# Designing a minibinder for a DUF192 protein

The target is a DUF192 domain-containing protein from Chloroflexota.

Target sequence: MHIYNRTRQTTLATAARRAQSYKTRLLGLMFQNHLPEGEALLLEPESSIHTFFMRFPIDVLYLDKSYSVLRADPAMPPNRIGPLVTRGCHAVLELPPGTIAATQTEVGDQLSLVSEA

Its site combines a helical patch (Y22, K23, L26, L27) with loops bearing hydrophobic residues (M30, F31, F52, F53) and polar ones (E46, S48, H50, R55, N79).

The starting 93-residue minibinder: GFEELKDAFEEMLDKLGKSSIKKDVKEIEKLSKEYKKAKSKKDKEKLEEEAKGVFLKIIDKLFKDDKIEYSDADLILIKVFFGALWAKFLDLN

Computed backbone of the complex, before any changes:
């Protein structure tokens, strides 16, 4: 799955995965050593995240039902809990650190998700 | 605090008929005591891997029954408690 920032005309991910079960949403990126550039994890439905058990920082985007950016947390460190409430949040996108800056992504930007298969 | 979160989590377990998970929480607390005593990086890493295994067991027990519908509040409580328990294990506070 590809994820594009339509507002900035940049690419956030070329190999994004979706987590939709209770188990996969809770697991997230737990116990992984890194998240490769071009990869991403989209947690949907989801309103908050944690970085417990992670070994690396991540960039985090909080998205509404239309995949507009409600909040952007660059380089969120391991062993933290994100905001418990982000009003209107439907999905959370976890990205390699530095992706928000590299794609110039800001609050209010519109994203699009495109399946390749 | 932590004891309030643990009490809320265990009340949720009782309501869901998942009281057996309380033993797994106690196992993590036992491993935490061993972790604090461990002197070498290798011993600490081994205890971390053991604790991660117990957390994975808890996750499996919570979500293997597809008949259970978790509220948003329950899912938040699970996340917050797991984080607090892991932070306590690592002695971060």
């Amino acid at each position: 799955m590809h994820i594009y920032n339509r507002t900035r005309q940049t690419t956030l991910a070329t190999a994004a995965r979706r987590a939709q079960s209770y188990k996969t949403r809770l697991l997230g990126l737990m116990f992984q050593n890194h998240l490769p550039e071009g990869e991403a994890l989209l947690l949907e439905p989801e309103s908050s995240i944690h970085t417990f058990f992670m070994r690396f920082p991540i960039d985090v985007l909080y998205l509404d039902k239309s995949y507009s950016v409600l909040r952007a947390d660059p380089a969120m460190p391991p062993n933290r809990i994100g905001p418990l409430v982000t009003r209107g949040c439907h999905a959370v996108l976890e990205l390699p650190p530095g992706t928000i800056a590299a794609t110039q992504t800001e609050v209010g930007d519109q994203l699009s998700l495109v399946s390749e298969a | 605090g932590f004891e309030e979160l643990k009490d809320a989590f265990e009340e949720m377990l009782d309501k869901l008929g998942k009281s057996s998970i309380k033993k797994d929480v106690k196992e993590i607390e036992k491993l935490s005591k061993e972790y604090k005593k461990a002197k070498s990086k290798k011993d600490k890493e081994k205890l971390e891997e053991e604790a991660k295994g117990v957390f994975l067991k808890i996750i499996d027990k919570l979500f293997k029954d597809d008949k259970i519908e978790y509220s948003d509040a329950d899912l938040i409580l699970i996340k917050v408690f797991f984080g607090a328990l892991w932070a306590k294990f690592l002695d971060l506070n």

The binder meets the site through helix 3, helix 4 and the loop between them. All structures and binding effects here are inferred by computation, not observed. Each mutant is built from the best design so far, called the reference, and compared with it. Residues in the mutant descriptions belong to the binder unless marked as the target's.

## 1. I59F, V80L, L92V

Does this mutant help, hurt or leave binding alone? It is predicted to hurt badly. I59 on helix 3 rests against target L26 and M30, V80 on helix 4 meets target L84, and loop residue L92 has no lasting contact. The mutant cannot be placed reliably on the target. A rigid ring at 59 may crowd the interface, but no mutation is isolated.

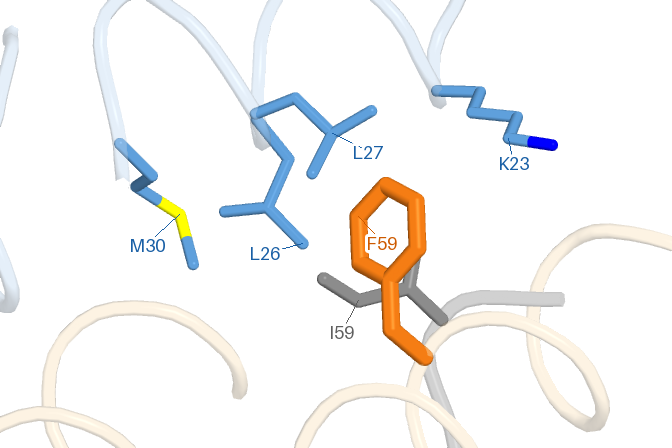
I59F beside target K23, L26, L27 and M30, with the old side chain gray, the new one orange and target residues blue. In every panel, a dashed line is a polar contact in that particular model; the text follows the consensus of the predictions, so the two can differ.

## 2. F55Y, F82T

Would ordering this mutant give a better binder? No, a much worse one is predicted, with no dependable binding position. F55 covers target F53, and F82 covers target L26. Both mutations bring hydroxyl groups to greasy surfaces, and threonine also removes bulk, so either could be responsible.

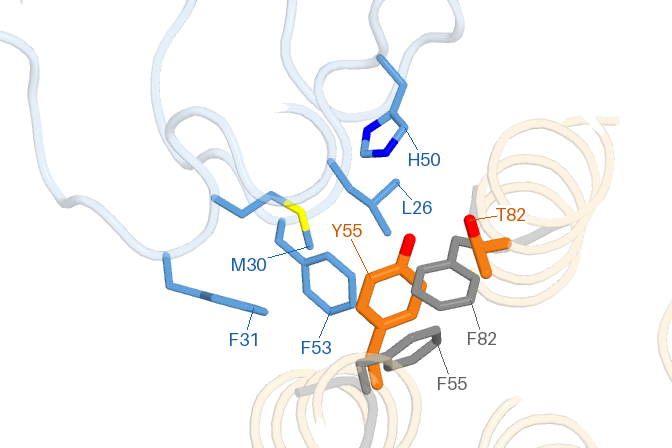
F55Y and F82T with target L26, M30, F31, H50 and F53.

## 3. F55I, L75M, I78Y

Would these mutations tighten or loosen the grip? The model has it tightening greatly. Residue 55 trades target F53 for F31, while on helix 4, M75 keeps the contact with target Y22 and Y78 the one with target L26. W86 loses its hydrogen bond to target N79. A better hydrophobic fit is plausible, though the contacts single out no mutation. This mutant becomes the reference.

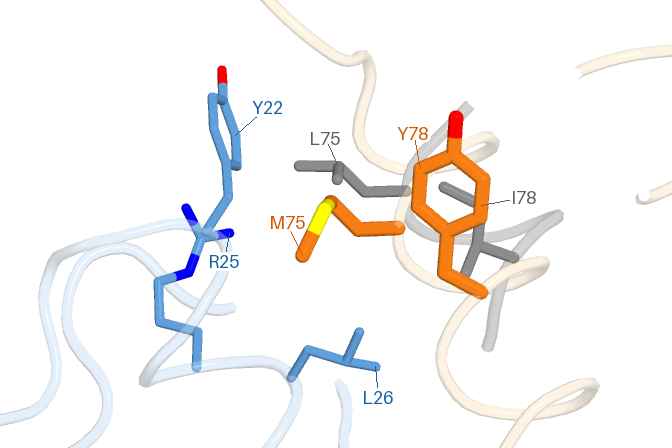
L75M and I78Y with target Y22, R25 and L26.

## 4. K52E, M75L, G83A

How would you describe this mutant's impact? Strongly negative, by prediction. Residue 52 on helix 3 stays against target F31 and gains a salt bridge to target R55, and L75 still meets target Y22. G83 only grazes target F52 and F53, whereas alanine presses on target H50 and F52. The added methyl may crowd that spot, or methionine may suit 75 better. The reference stands.

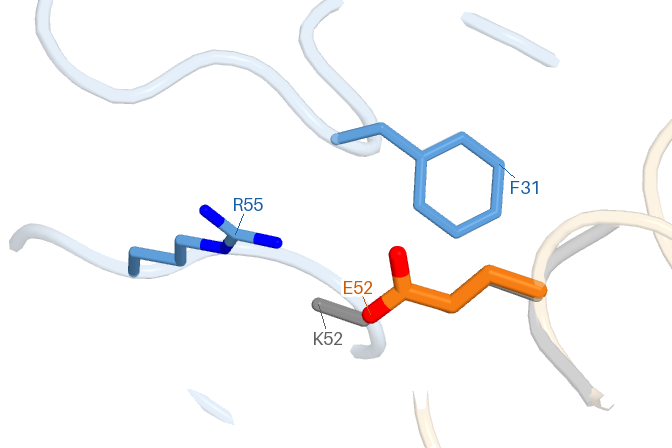
K52E with target F31 and R55, the old binder overlaid on the new pose.

## 5. L56P, F63Y, E69M

What is the likely effect here? A large predicted loss, with no trustworthy placement. L56 lies against target L27 and F31, F63 sits among target Y22, K23 and L26, and loop residue E69 just brushes target Y22. Proline could disrupt helix 3, and tyrosine's hydroxyl may be hard to accommodate.

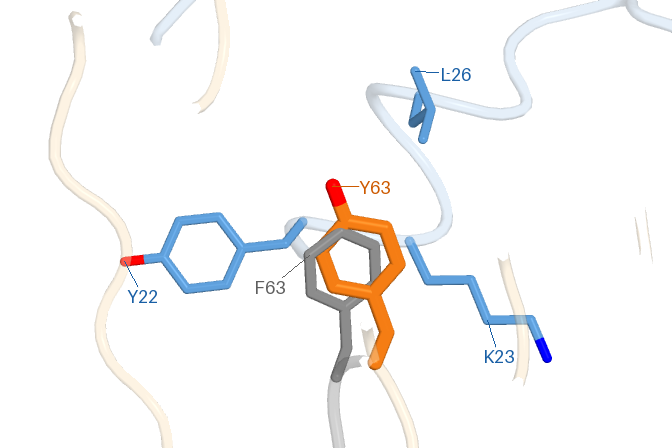
F63Y with target Y22, K23 and L26.

## 6. K52E, Y78I

Is this pair helpful, harmful or neutral? Harmful, in the model. E52 again pairs with target R55 while touching target F31, and residue 78 still meets target L26. The contacts do not explain the decline, but a new salt bridge evidently guarantees no gain. The reference keeps K52 and Y78.

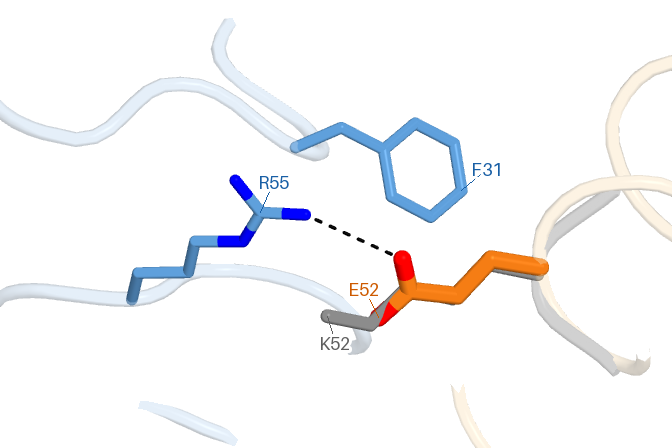
K52E beside target F31 and R55, with the old binder superimposed on the new pose.

## 7. K52L, I59M, K79V

Would this be a better binder to order? No, it is expected to be far worse, and its position on the target is unresolved. K52 touches target F31, and I59 now touches target K23, L26 and L27. K79, on helix 4, forms a salt bridge with target E46 and a hydrogen bond to the target S48 backbone. Valine's side chain can make neither, a plausible cause among the three mutations.

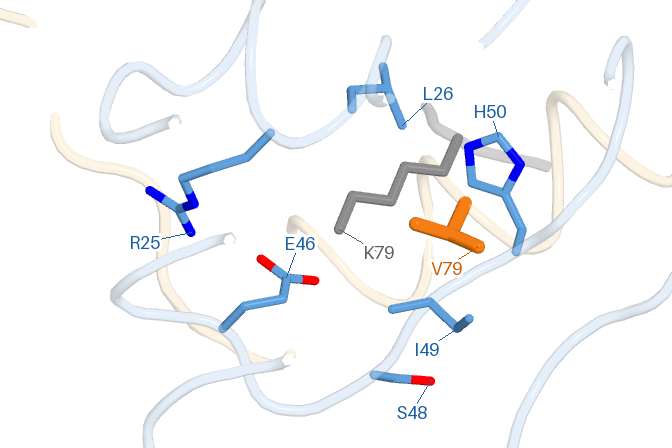
K79V with target R25, L26, E46, S48, I49 and H50.

## 8. I59F, F63P, I76R

Does the grip tighten or loosen? It is predicted to loosen sharply, leaving no credible placement. I59 and F63 both cover target K23 and L26, while I76 on helix 4 only skims target L84. Proline removes the ring at 63 and may distort helix 3, so phenylalanine at 59 cannot be blamed alone.

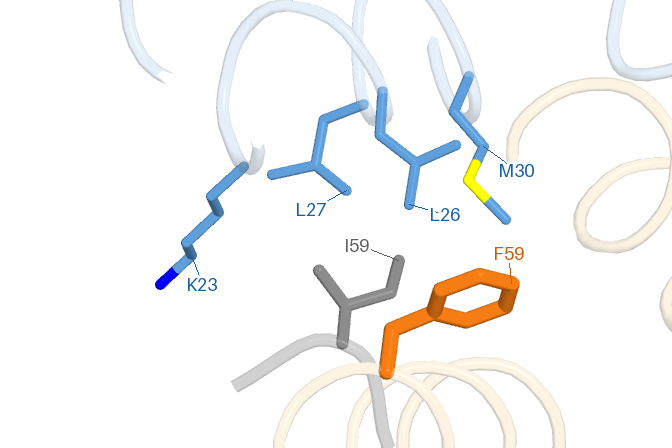
I59F with target K23, L26, L27 and M30, the mutant overlaid on the earlier design's pose.

## 9. L56K, D60Q, E69Y

What impact do these mutations have? A very negative one, as modelled, with no reliable complex. Lysine puts a charge where L56 meets hydrophobic target L27 and F31. Neutral glutamine cannot retain D60's salt bridge to target K23. Both seem likelier causes than the mutation at peripheral E69.

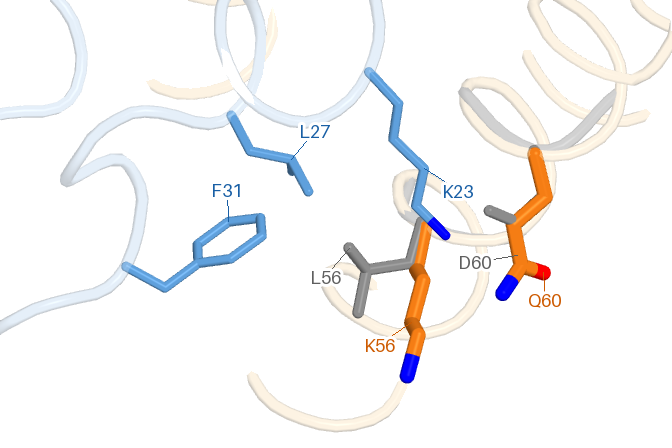
L56K and D60Q with target K23, L27 and F31, the mutant overlaid on the earlier design's pose.

## 10. I68F, K79R

What is this pair likely to do? The prediction is a loss in binding. Loop residue 68 only grazes target Y22 in either form. Arginine keeps the salt bridge to target E46 but swaps the backbone hydrogen bond from target S48 to R25, approaching R25's positive charge. W86 also leaves target F53. Despite added contacts elsewhere, lysine's geometry may suit this spot better.

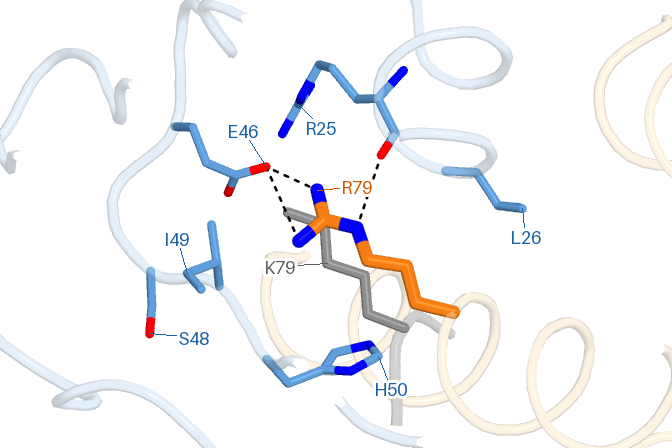
K79R with target R25, L26, E46, S48, I49 and H50.

## 11. I59F, F63V

Do these mutations help, hurt or do neither? They hurt greatly, by computation. F59 keeps target K23 and L26 but loses L27, and V63 has no persistent contact. The binder shifts, gaining contacts with target M30 but losing Y70's backbone hydrogen bond to target Y22 and L56's contact with target F31. A ring at 59 apparently cannot replace the one at 63.

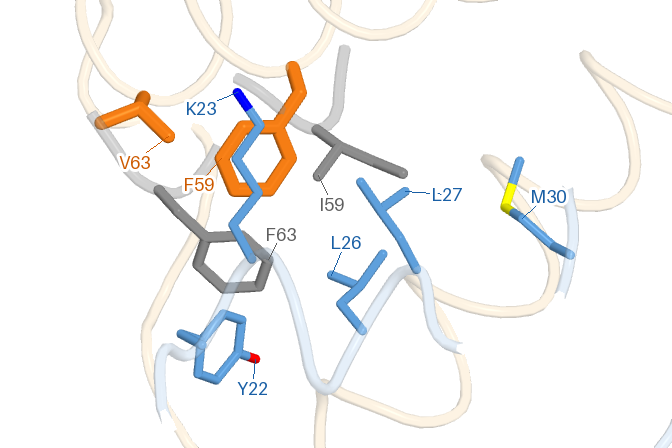
I59F and F63V with target Y22, K23, L26, L27 and M30.

## 12. E48A, F63T, K79I

Would ordering this mutant improve on the reference? No, predicted binding is much weaker. Residue 48 on helix 3 loses a marginal contact with target R55. T63 reaches target Y22 and K23 but no longer L26. I79 touches target I49 and H50, giving up the polar bonds to target E46 and S48. New hydrophobic contacts seem unable to repay these losses.

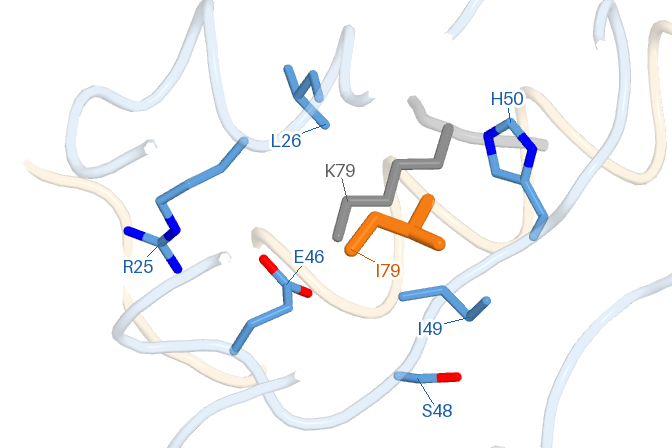
K79I with target R25, L26, E46, S48, I49 and H50.

## 13. W86E, F89I

Would the hold be tighter or looser? Tighter, the model says. W86 on helix 4 rests against target F31 and F53. Glutamate instead lies along target F52, F53 and N79, hydrogen bonding to N79 and the F53 backbone. Residue 89 has no consistent contact either way, and I59 loses target L26. The new hydrogen bonds are the likeliest explanation, though untested alone. This mutant becomes the reference.

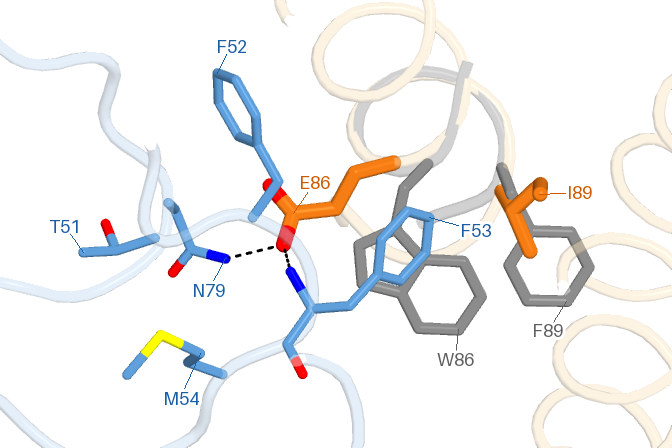
W86E and F89I with target T51, F52, F53, M54 and N79, the old binder overlaid on the new pose.

## 14. D60Y, V80I, G83Y

How would you describe the effect on binding? Severely negative in the prediction, with no convincing placement. Tyrosine at 60 forfeits the salt bridge to target K23. V80 and G83 lie just within reach of target I81 and F52, respectively. A large ring at 83 may not fit, consistent with the possible crowding by alanine in mutant 4.

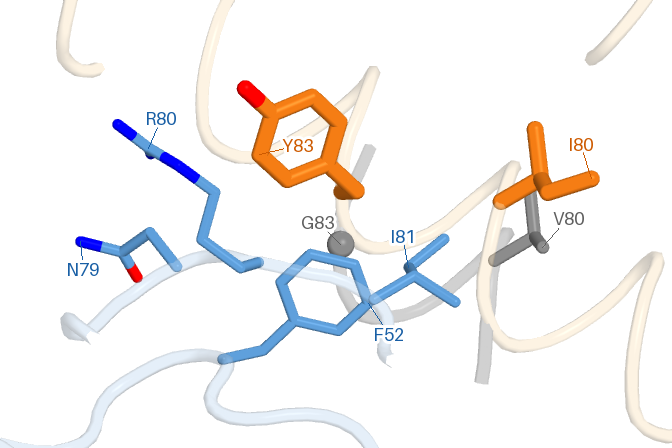
G83Y and V80I with target F52, N79, R80 and I81.

## 15. K52E, Y70W, Y78I

What is the likely result? A predicted gain. E52 keeps target F31 and adds the salt bridge to target R55. Loop residue W70 preserves tyrosine's contact and backbone hydrogen bond with target Y22. I78 stays on target L26, and F82 gains target M30. K52E and Y78I fared worse in mutant 6, so the difference may lie in the larger ring at 70, the inherited E86 and I89, or both. This mutant becomes the reference.

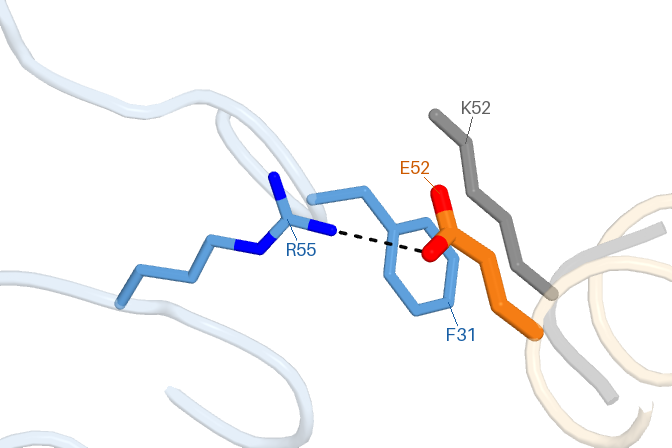
K52E with target F31 and R55.

## 16. E3K, E4K, L90K

Helpful, harmful or neutral? About neutral, as computed. Positions 3 and 4 on helix 1 and 90 on helix 4 make no sustained target contact before or after, which probably explains why added positive charge matters little. The reference stands.

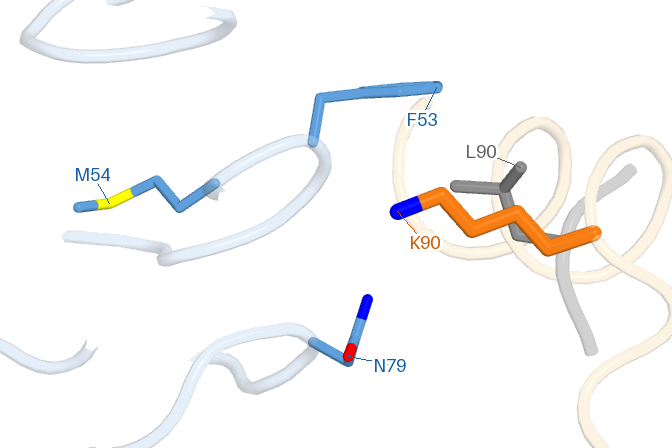
L90K with target F53, M54 and N79.

## The resulting design

Mutant 15 is the best overall, with a confidently modelled interface and far better predicted binding than the start. It carries K52E, F55I, Y70W, L75M, W86E and F89I, with position 78 back to isoleucine.

Final sequence: GFEELKDAFEEMLDKLGKSSIKKDVKEIEKLSKEYKKAKSKKDKEKLEEEAEGVILKIIDKLFKDDKIEWSDADMILIKVFFGALEAKILDLN

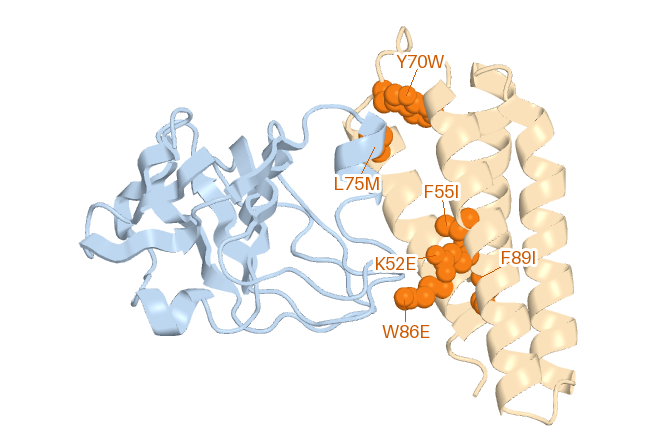
The final complex, with the target pale blue, the binder pale orange and side chains that differ from the start as orange spheres.

## What this target wants

The predictions favor a hydrophobic face that fits closely over the site. Binder F63, I78 and F82 cover target L26, I59 meets target K23 and M30, and I55 and L56 meet target F31. Aromatic W70 and flexible M75 flank target Y22, while I55, F82 and I89 reach target F53.

Around that face, they favor well-placed polar groups: an acid at 60 for target K23, lysine at 79 for target E46 and S48, and glutamate at 86 for target N79 and the F53 backbone. Glutamate at 52 pairs with target R55, but appears in both better and worse mutants.

The predictions argue against replacing F63, I59, D60 or K79, enlarging G83, putting proline in helix 3, or bringing polar side chains onto the hydrophobic face. Because every mutant combines mutations, these preferences for individual positions remain inferences.